# Substitutions in a nanobody directed at a FeoA-like protein

The target was the ferrous iron transporter FeoA-like domain-containing protein.

Target sequence: MVAALVDVPANEWIELIDVPDDESRARLLRLGLLDGRVKCHRRIRNGPVVVRRRGTEVALGRPLAREVTVERAGRHGEQR

Starting nanobody, numbered sequentially along the chain: QVQLVETGGGLVQPGGSLRLSCTASGFTFSNYAMNWVRQAPGKGLEWLSGINGGGSRTYYADSVKGRFTISRDNAKNTLYLQMNSLQPDDTAVYFCARMPTPDESVIEVYWGQGTQVTVSS

Folding the sequences together gives this model.
């Protein structure tokens, strides 16, 4: 299921599939967030979107998160 | 490595004031936006305020505008939150965080351990 990152509920596993600009894509690639599933760890009310991978948290500002497309794996997809 | 240490929490009466500090180490402090986030008992995280690396732009959640003031002293690697007109629903653990302000792109997040603020008569 495809969604904007800004709309993903907390505790869902996702894959980032479209990033709107090359600089943001390069930063996410260097942080290892484009090569597999990451967790939308927790929502911060009125704050940036935070994802977690391998104990590392990365925040995306809300304007960027509105333009990043993700595929939601859900808890069932993770188990398979 | 990156370390953020909050101080200044405590017990204060309604209407009172408190100033939080967050001392940073392990990175070039002036290059990064800094933020305050809180978590009230039984509630989720709430972003309160952010400040850009140079300190020239500040941002506030509507819930704290006019009562809280964020500032930074880059020479001392320290972030501040002046909190005035405190009310019981401001009771929370307050975290210092390195993360983007609302209109910035992407960076790795680091959190302090938090400092408790309790507003009670």
């Amino acid at each position: 299921m495809v969604a904007a990152l800004v709309d993903v509920p907390a505790n869902e596993w996702i894959e980032l599939i479209d990033v709107p600009d090359d600089e943001s894509r390069a930063r996410l690639l260097r942080l290892g967030l484009l090569d597999g599933r990451v967790k939308c760890h927790r929502r911060i009310r009125n704050g940036p979107v935070v994802v977690r991978r391998r104990g590392t948290e990365v925040a995306l500002g809300r304007p960027l998160a509105r333009e990043v497309t993700v595929e939601r794996a859900g808890r069932h997809g993770e188990q398979r | 490595q990156v370390q953020l240490v909050e101080t200044g929490g405590g017990l204060v009466q309604p209407g009172g004031s408190l100033r939080l500090s967050c001392t940073a180490s392990g990175f070039t402090f002036s290059n990064y936006a800094m933020n305050w986030v809180r978590q009230a008992p039984g509630k989720g995280l709430e972003w309160l305020s952010g400040i850009n690396g140079g300190g020239s732009r500040t941002y506030y959640a509507d819930s704290v505008k006019g009562r809280f003031t964020i500032s930074r002293d880059n020479a001392k690697n320290t972030l501040y939150l002046q909190m005035n007109s405190l009310q019981p629903d401001d009771t929370a653990v307050y975290f210092c965080a390195r993360m983007p302000t609302p209109d910035e792109s992407v960076i790795e997040v680091y959190w302090g351990q938090g400092t408790q603020v309790t507003v009670s008569s």

All structures and binding outcomes were computed predictions, not measurements.

(1) Tyrosine in place of Ile107, in the binder's CDR3 loop, left predicted binding essentially unchanged, and the starting design remained the incumbent. Both residues formed a backbone hydrogen bond with target Ala59, which suggested that the side chain mattered little here.

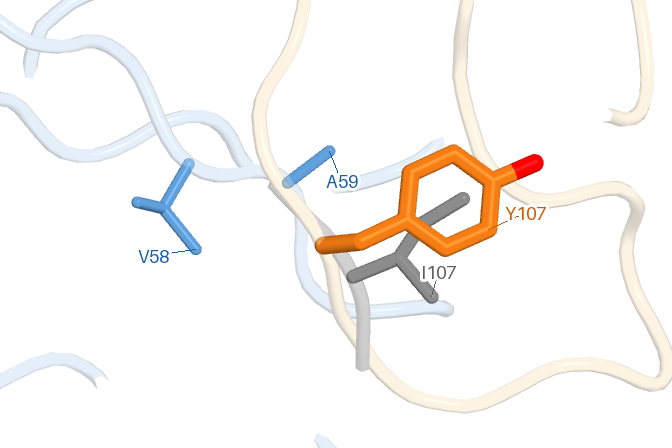
Tyrosine (orange, new) in place of Ile107 (gray, old), with target Val58 and Ala59 (blue). Throughout, dashed lines are the polar contacts of just the one model drawn; some don't hold up in repeat predictions, and the text doesn't count them.

(2) Aspartate in place of Ser56 in CDR2, with valine in place of Thr101 in CDR3, was predicted to boost binding, and this candidate became the incumbent. Position 56 had no steady target contact before or after. Thr101 had grazed target Gly61, whereas valine made no lasting contact, and binder Ser105 lost its hydrogen bond to target Arg27. These contacts did not explain the gain.

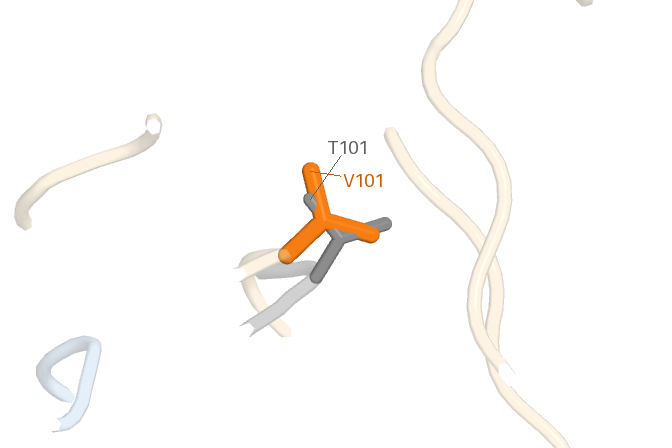
Valine in place of Thr101, with no target residue near enough to be drawn.

(3) Methionine in place of Val106 in CDR3 was neutral in the calculation and was not retained. It kept valine's packing against target Arg27, Leu28 and Leu60, reached Ser24 and added a backbone hydrogen bond to Arg27. Binder Ser105 regained its bond to that arginine, but binder Pro100 lost contact with target Leu60, so the changes may have offset one another.

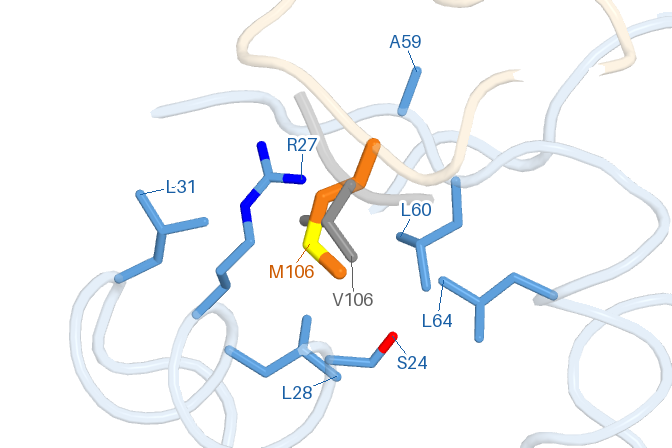
Methionine in place of Val106, with target Ser24, Arg27, Leu28 and Leu60.

(4) Tyrosine in place of Val106 was predicted to diminish binding sharply. The ring lay against target Arg27 and Leu31 and gave up valine's contacts with Leu28 and Leu60. A rigid aromatic group probably fitted this leucine-lined patch less well than valine or flexible methionine.

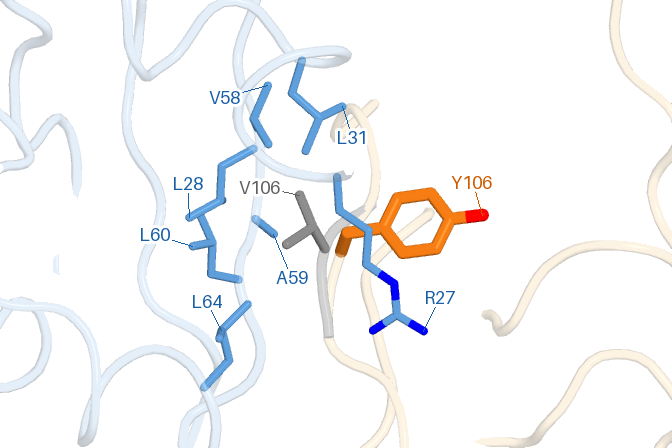
Tyrosine in place of Val106, with target Arg27, Leu28, Leu31 and Leu60.

(5) Histidines in place of both Ser105 and Val106 were strongly disfavored by the calculation. His105 kept the backbone bond to target Gly61 and added a hydrogen bond to Ser24, while His106 retained valine's partners and reached target Val58. A polar ring among hydrophobic residues may have been costly despite the added contacts, but neither substitution was tested alone.

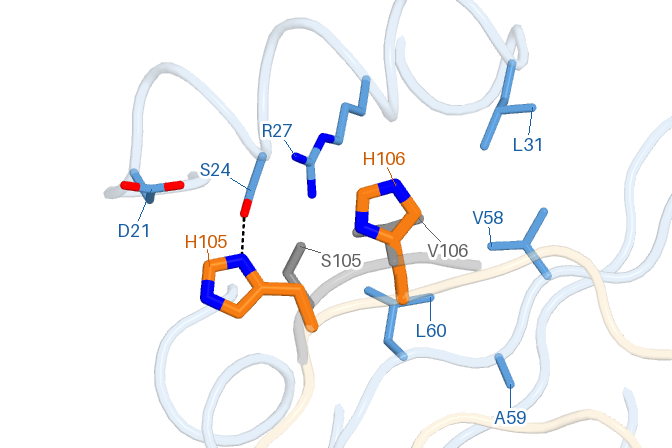
Histidines in place of Ser105 and Val106, with target Ser24, Arg27, Val58 and Leu60.

(6) Asparagine in place of Met99 and methionine in place of Val109, near opposite ends of CDR3, gave a predicted loss. Asn99 still touched target Pro48 but no longer Ile44. Met109 kept the backbone bond to target Glu57 while exchanging contact with Val58 for Val50. Poorer hydrophobic coverage of target Ile44 was a plausible cause, though either substitution could have been responsible.

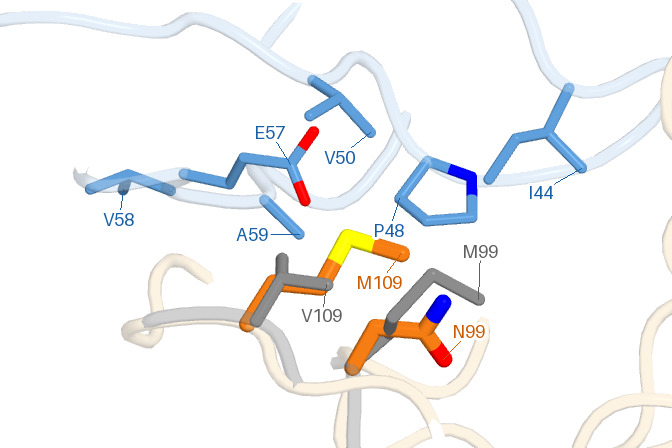
Asparagine in place of Met99 and methionine in place of Val109, with target Ile44, Pro48, Val50, Glu57 and Val58.

(7) Methionine in place of Ser105 was predicted to destabilize the complex. The backbone bond to target Gly61 persisted, and the longer side chain reached target Glu23 and Ser24. These polar neighbors may have offered little to a hydrophobic group.

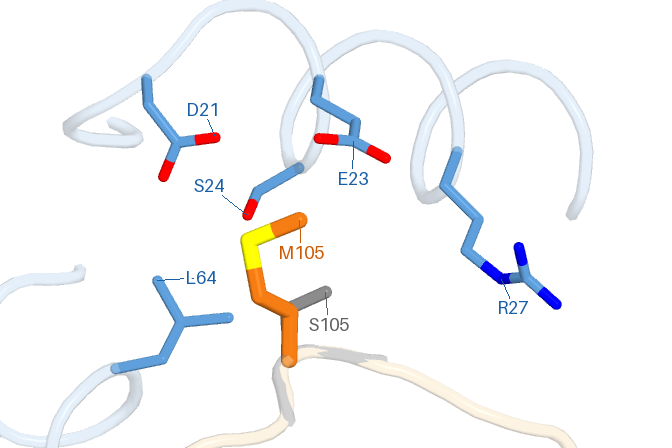
Methionine in place of Ser105, with target Glu23, Ser24 and Arg27.

(8) Leucine in place of Pro102 in CDR3 gave a predicted gain and was carried forward. Proline had rested against target Pro63, whereas leucine only brushed Asn46, Arg62 and Pro63. Binder Met99 now met target Ala59, and binder Glu104 met target Pro63, although it also approached the like-charged Asp21. The benefit may have been indirect, with removal of the proline letting the loop settle differently.

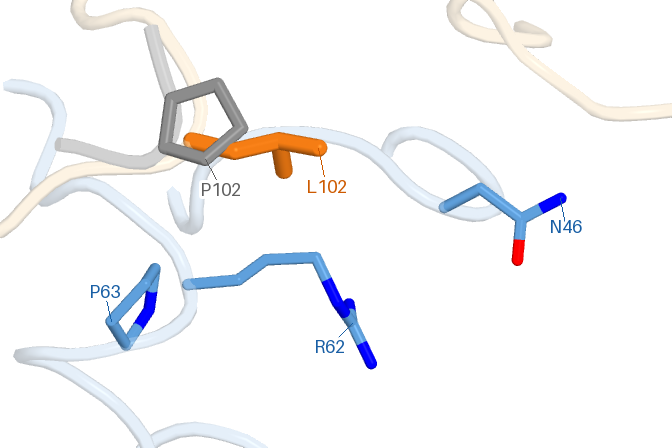
Leucine in place of Pro102, with target Asn46, Arg62 and Pro63.

(9) Tryptophan in place of Pro100 and alanine in place of Glu104, both in CDR3, produced a large predicted loss. Proline had nestled against target Pro48, Ala59, Leu60 and Gly61, but tryptophan found no steady contact. Binder Val37 and Val106 also parted from target Ile44 and Leu60, respectively. Alanine removed a negative charge near target Asp21 and Glu67, but the lost packing probably outweighed any relief.

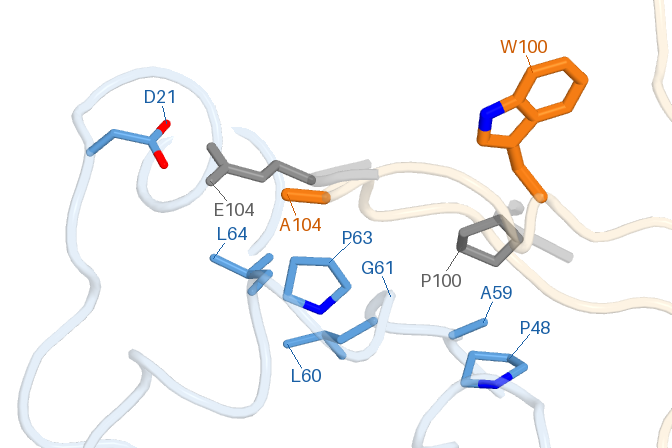
Tryptophan in place of Pro100 and alanine in place of Glu104, with target Asp21, Pro48, Ala59, Leu60 and Gly61.

(10) Threonine in place of Ile107 made no appreciable difference to predicted binding, and the incumbent stood. The backbone bond to target Ala59 survived, as it had with tyrosine, although binder Pro100 lost contact with target Pro48.

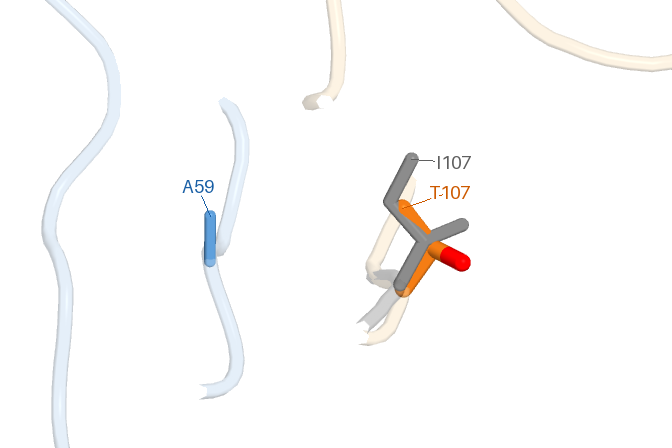
Threonine in place of Ile107, with target Ala59.

(11) The calculation disfavored valine in place of Ser105. Valine packed against target Arg27, Leu28 and Leu60, the patch previously used by binder Val106. The backbone bond to target Gly61 passed to binder Glu104, and Val106 gained one to target Ala59. This pattern suggested that the new hydrophobic side chain had drawn the loop out of register.

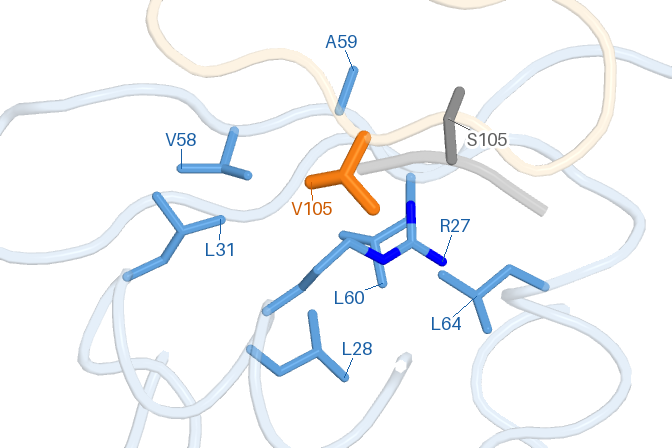
Valine in place of Ser105, with target Arg27, Leu28, Ala59 and Leu60.

(12) Leucine in place of Pro100, with threonine in place of Ser105, was predicted to destabilize the complex severely. Threonine preserved the backbone bond to target Gly61, but leucine reduced proline's broad packing to a glancing contact with target Pro48. Binder Val37, Trp47 and Met99 also lost contacts, while binder Leu45 and Val101 gained others. Losing the proline was the likelier cause, although its effect was not isolated.

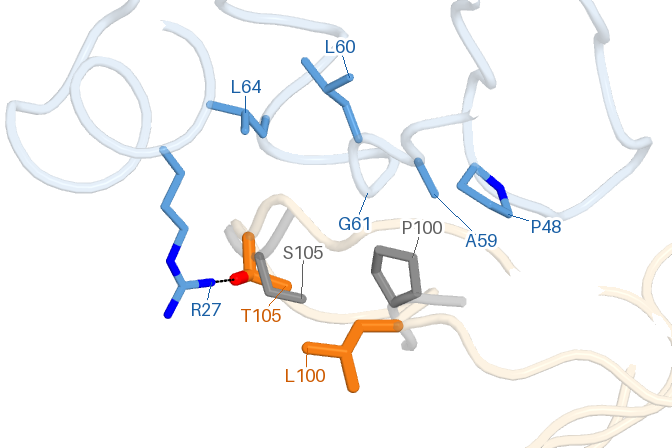
Leucine in place of Pro100 and threonine in place of Ser105, with target Arg27, Pro48, Ala59, Leu60 and Gly61.

(13) Leucine in place of Pro100, combined with histidine in place of Val106, was predicted to diminish binding greatly. Both original residues had contacted target Leu60. The candidate could not be placed reliably on the target, so no new contacts could be interpreted.

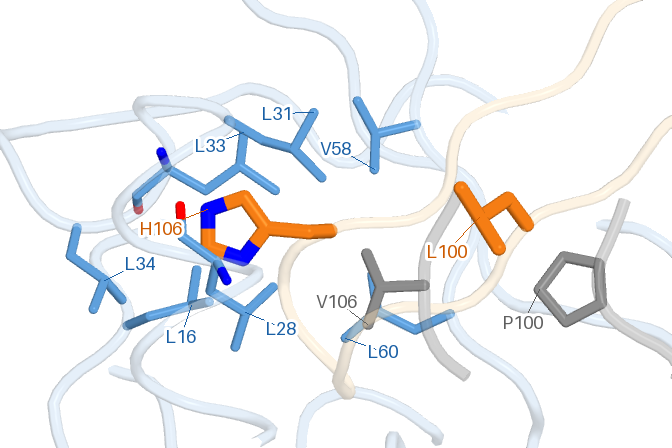
Leucine in place of Pro100 and histidine in place of Val106, overlaid on the incumbent's pose, with target Leu28, Leu31, Val58 and Leu60.

(14) Arginine in place of Glu104 and aspartate in place of Ser105 were predicted to stabilize the complex, and both entered the incumbent. Glutamate had sat near the like charges of target Asp21 and Glu67, whereas arginine formed salt bridges with both. Asp105 added a salt bridge to target Arg27 and kept the backbone bond to Gly61. Better charge matching probably explained the gain, which could not be apportioned between the two.

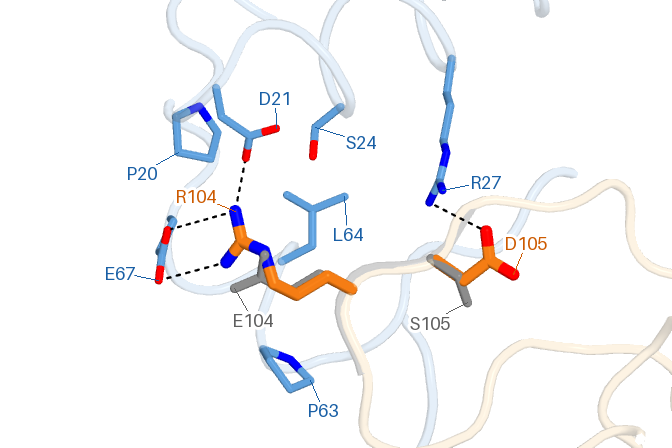
Arginine in place of Glu104 and aspartate in place of Ser105, with target Asp21, Arg27 and Glu67.

(15) Tryptophan in place of Pro100, with methionine in place of Ile107, was heavily disfavored by the calculation. Met107 maintained the backbone bond to target Ala59, but tryptophan only skimmed target Pro48 and Gly61, and binder Val37 again lost target Ile44. Given the earlier tolerance at position 107, the bulky replacement for proline was the more probable cause.

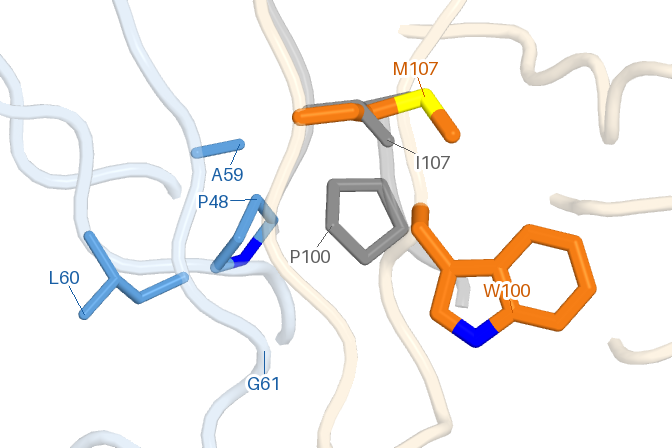
Tryptophan in place of Pro100 and methionine in place of Ile107, with target Pro48, Ala59, Leu60 and Gly61.

(16) Tyrosine in place of Val101 and lysine in place of Val109 led to a large predicted loss. Val101 had scarcely reached the target, whereas tyrosine made hydrogen bonds with target Asn46 and Arg62. Lysine formed a salt bridge with target Glu57 but lost valine's contact with Val58, and binder Trp111 lost its hydrogen bond to that glutamate. Disruption along this target strand may have outweighed the new bonds, though a cost from tyrosine could not be excluded.

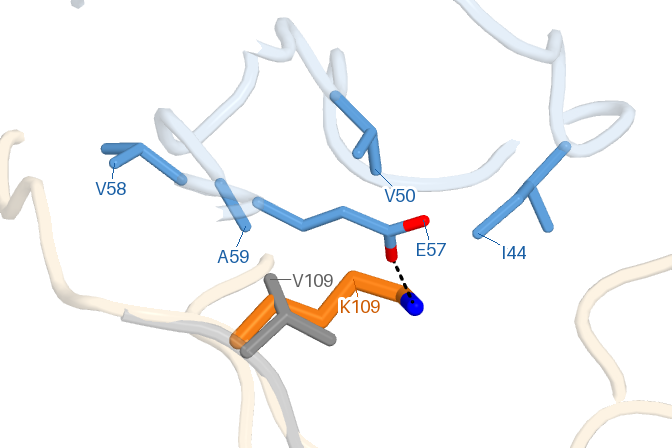
Lysine in place of Val109, with target Val50, Glu57, Val58 and Ala59.

(17) Glutamate in place of Val106 was predicted to diminish binding steeply. It gained a salt bridge with target Arg27 but abandoned Leu28 and Leu31, and binder Pro100 lost contact with target Pro48 and Leu60. The charge pair apparently could not replace the hydrophobic packing.

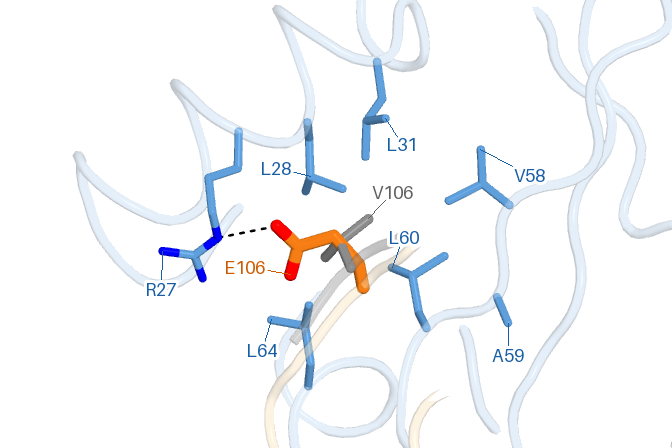
Glutamate in place of Val106, with target Arg27, Leu28, Leu31 and Leu60.

Candidate 14 was the best overall, carrying Asp56, Val101, Leu102, Arg104 and Asp105. It showed a large predicted gain over the starting design, and its interface was modelled with confidence.

Final sequence: QVQLVETGGGLVQPGGSLRLSCTASGFTFSNYAMNWVRQAPGKGLEWLSGINGGGDRTYYADSVKGRFTISRDNAKNTLYLQMNSLQPDDTAVYFCARMPVLDRDVIEVYWGQGTQVTVSS

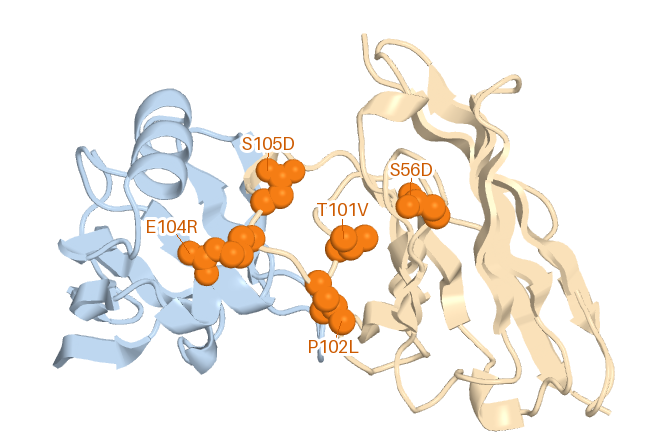
The final complex, with the target in pale blue, the binder in pale orange and the side chains that differ from the start as orange spheres.

The predictions favored a binder whose CDR3 backbone, at positions 105, 107 and 109, paired with target Gly61, Ala59 and Glu57. The framework held a neighboring target loop: binder Val37, Leu45 and Trp111 covered target Ile44, while binder Leu45, Glu46 and Trp47 bonded with target Arg45. The preferred packing residues were methionine at 99, proline at 100, valine or methionine at 106 and valine at 109, although the evidence for 99, 100 and 109 came only from paired substitutions. A positive charge at 104 with a negative one at 105 matched target Asp21, Glu67 and Arg27. Leucine was preferred to proline at 102, Asp56 and Val101 were favored together for no evident reason, and position 107 tolerated varied side chains.

The calculations argued against tyrosine or glutamate at 106, hydrophobic residues at 105, and every combination that put a larger residue at 100 or histidine at 106. New hydrogen bonds and salt bridges gave no predicted benefit where they came at the expense of the central hydrophobic packing.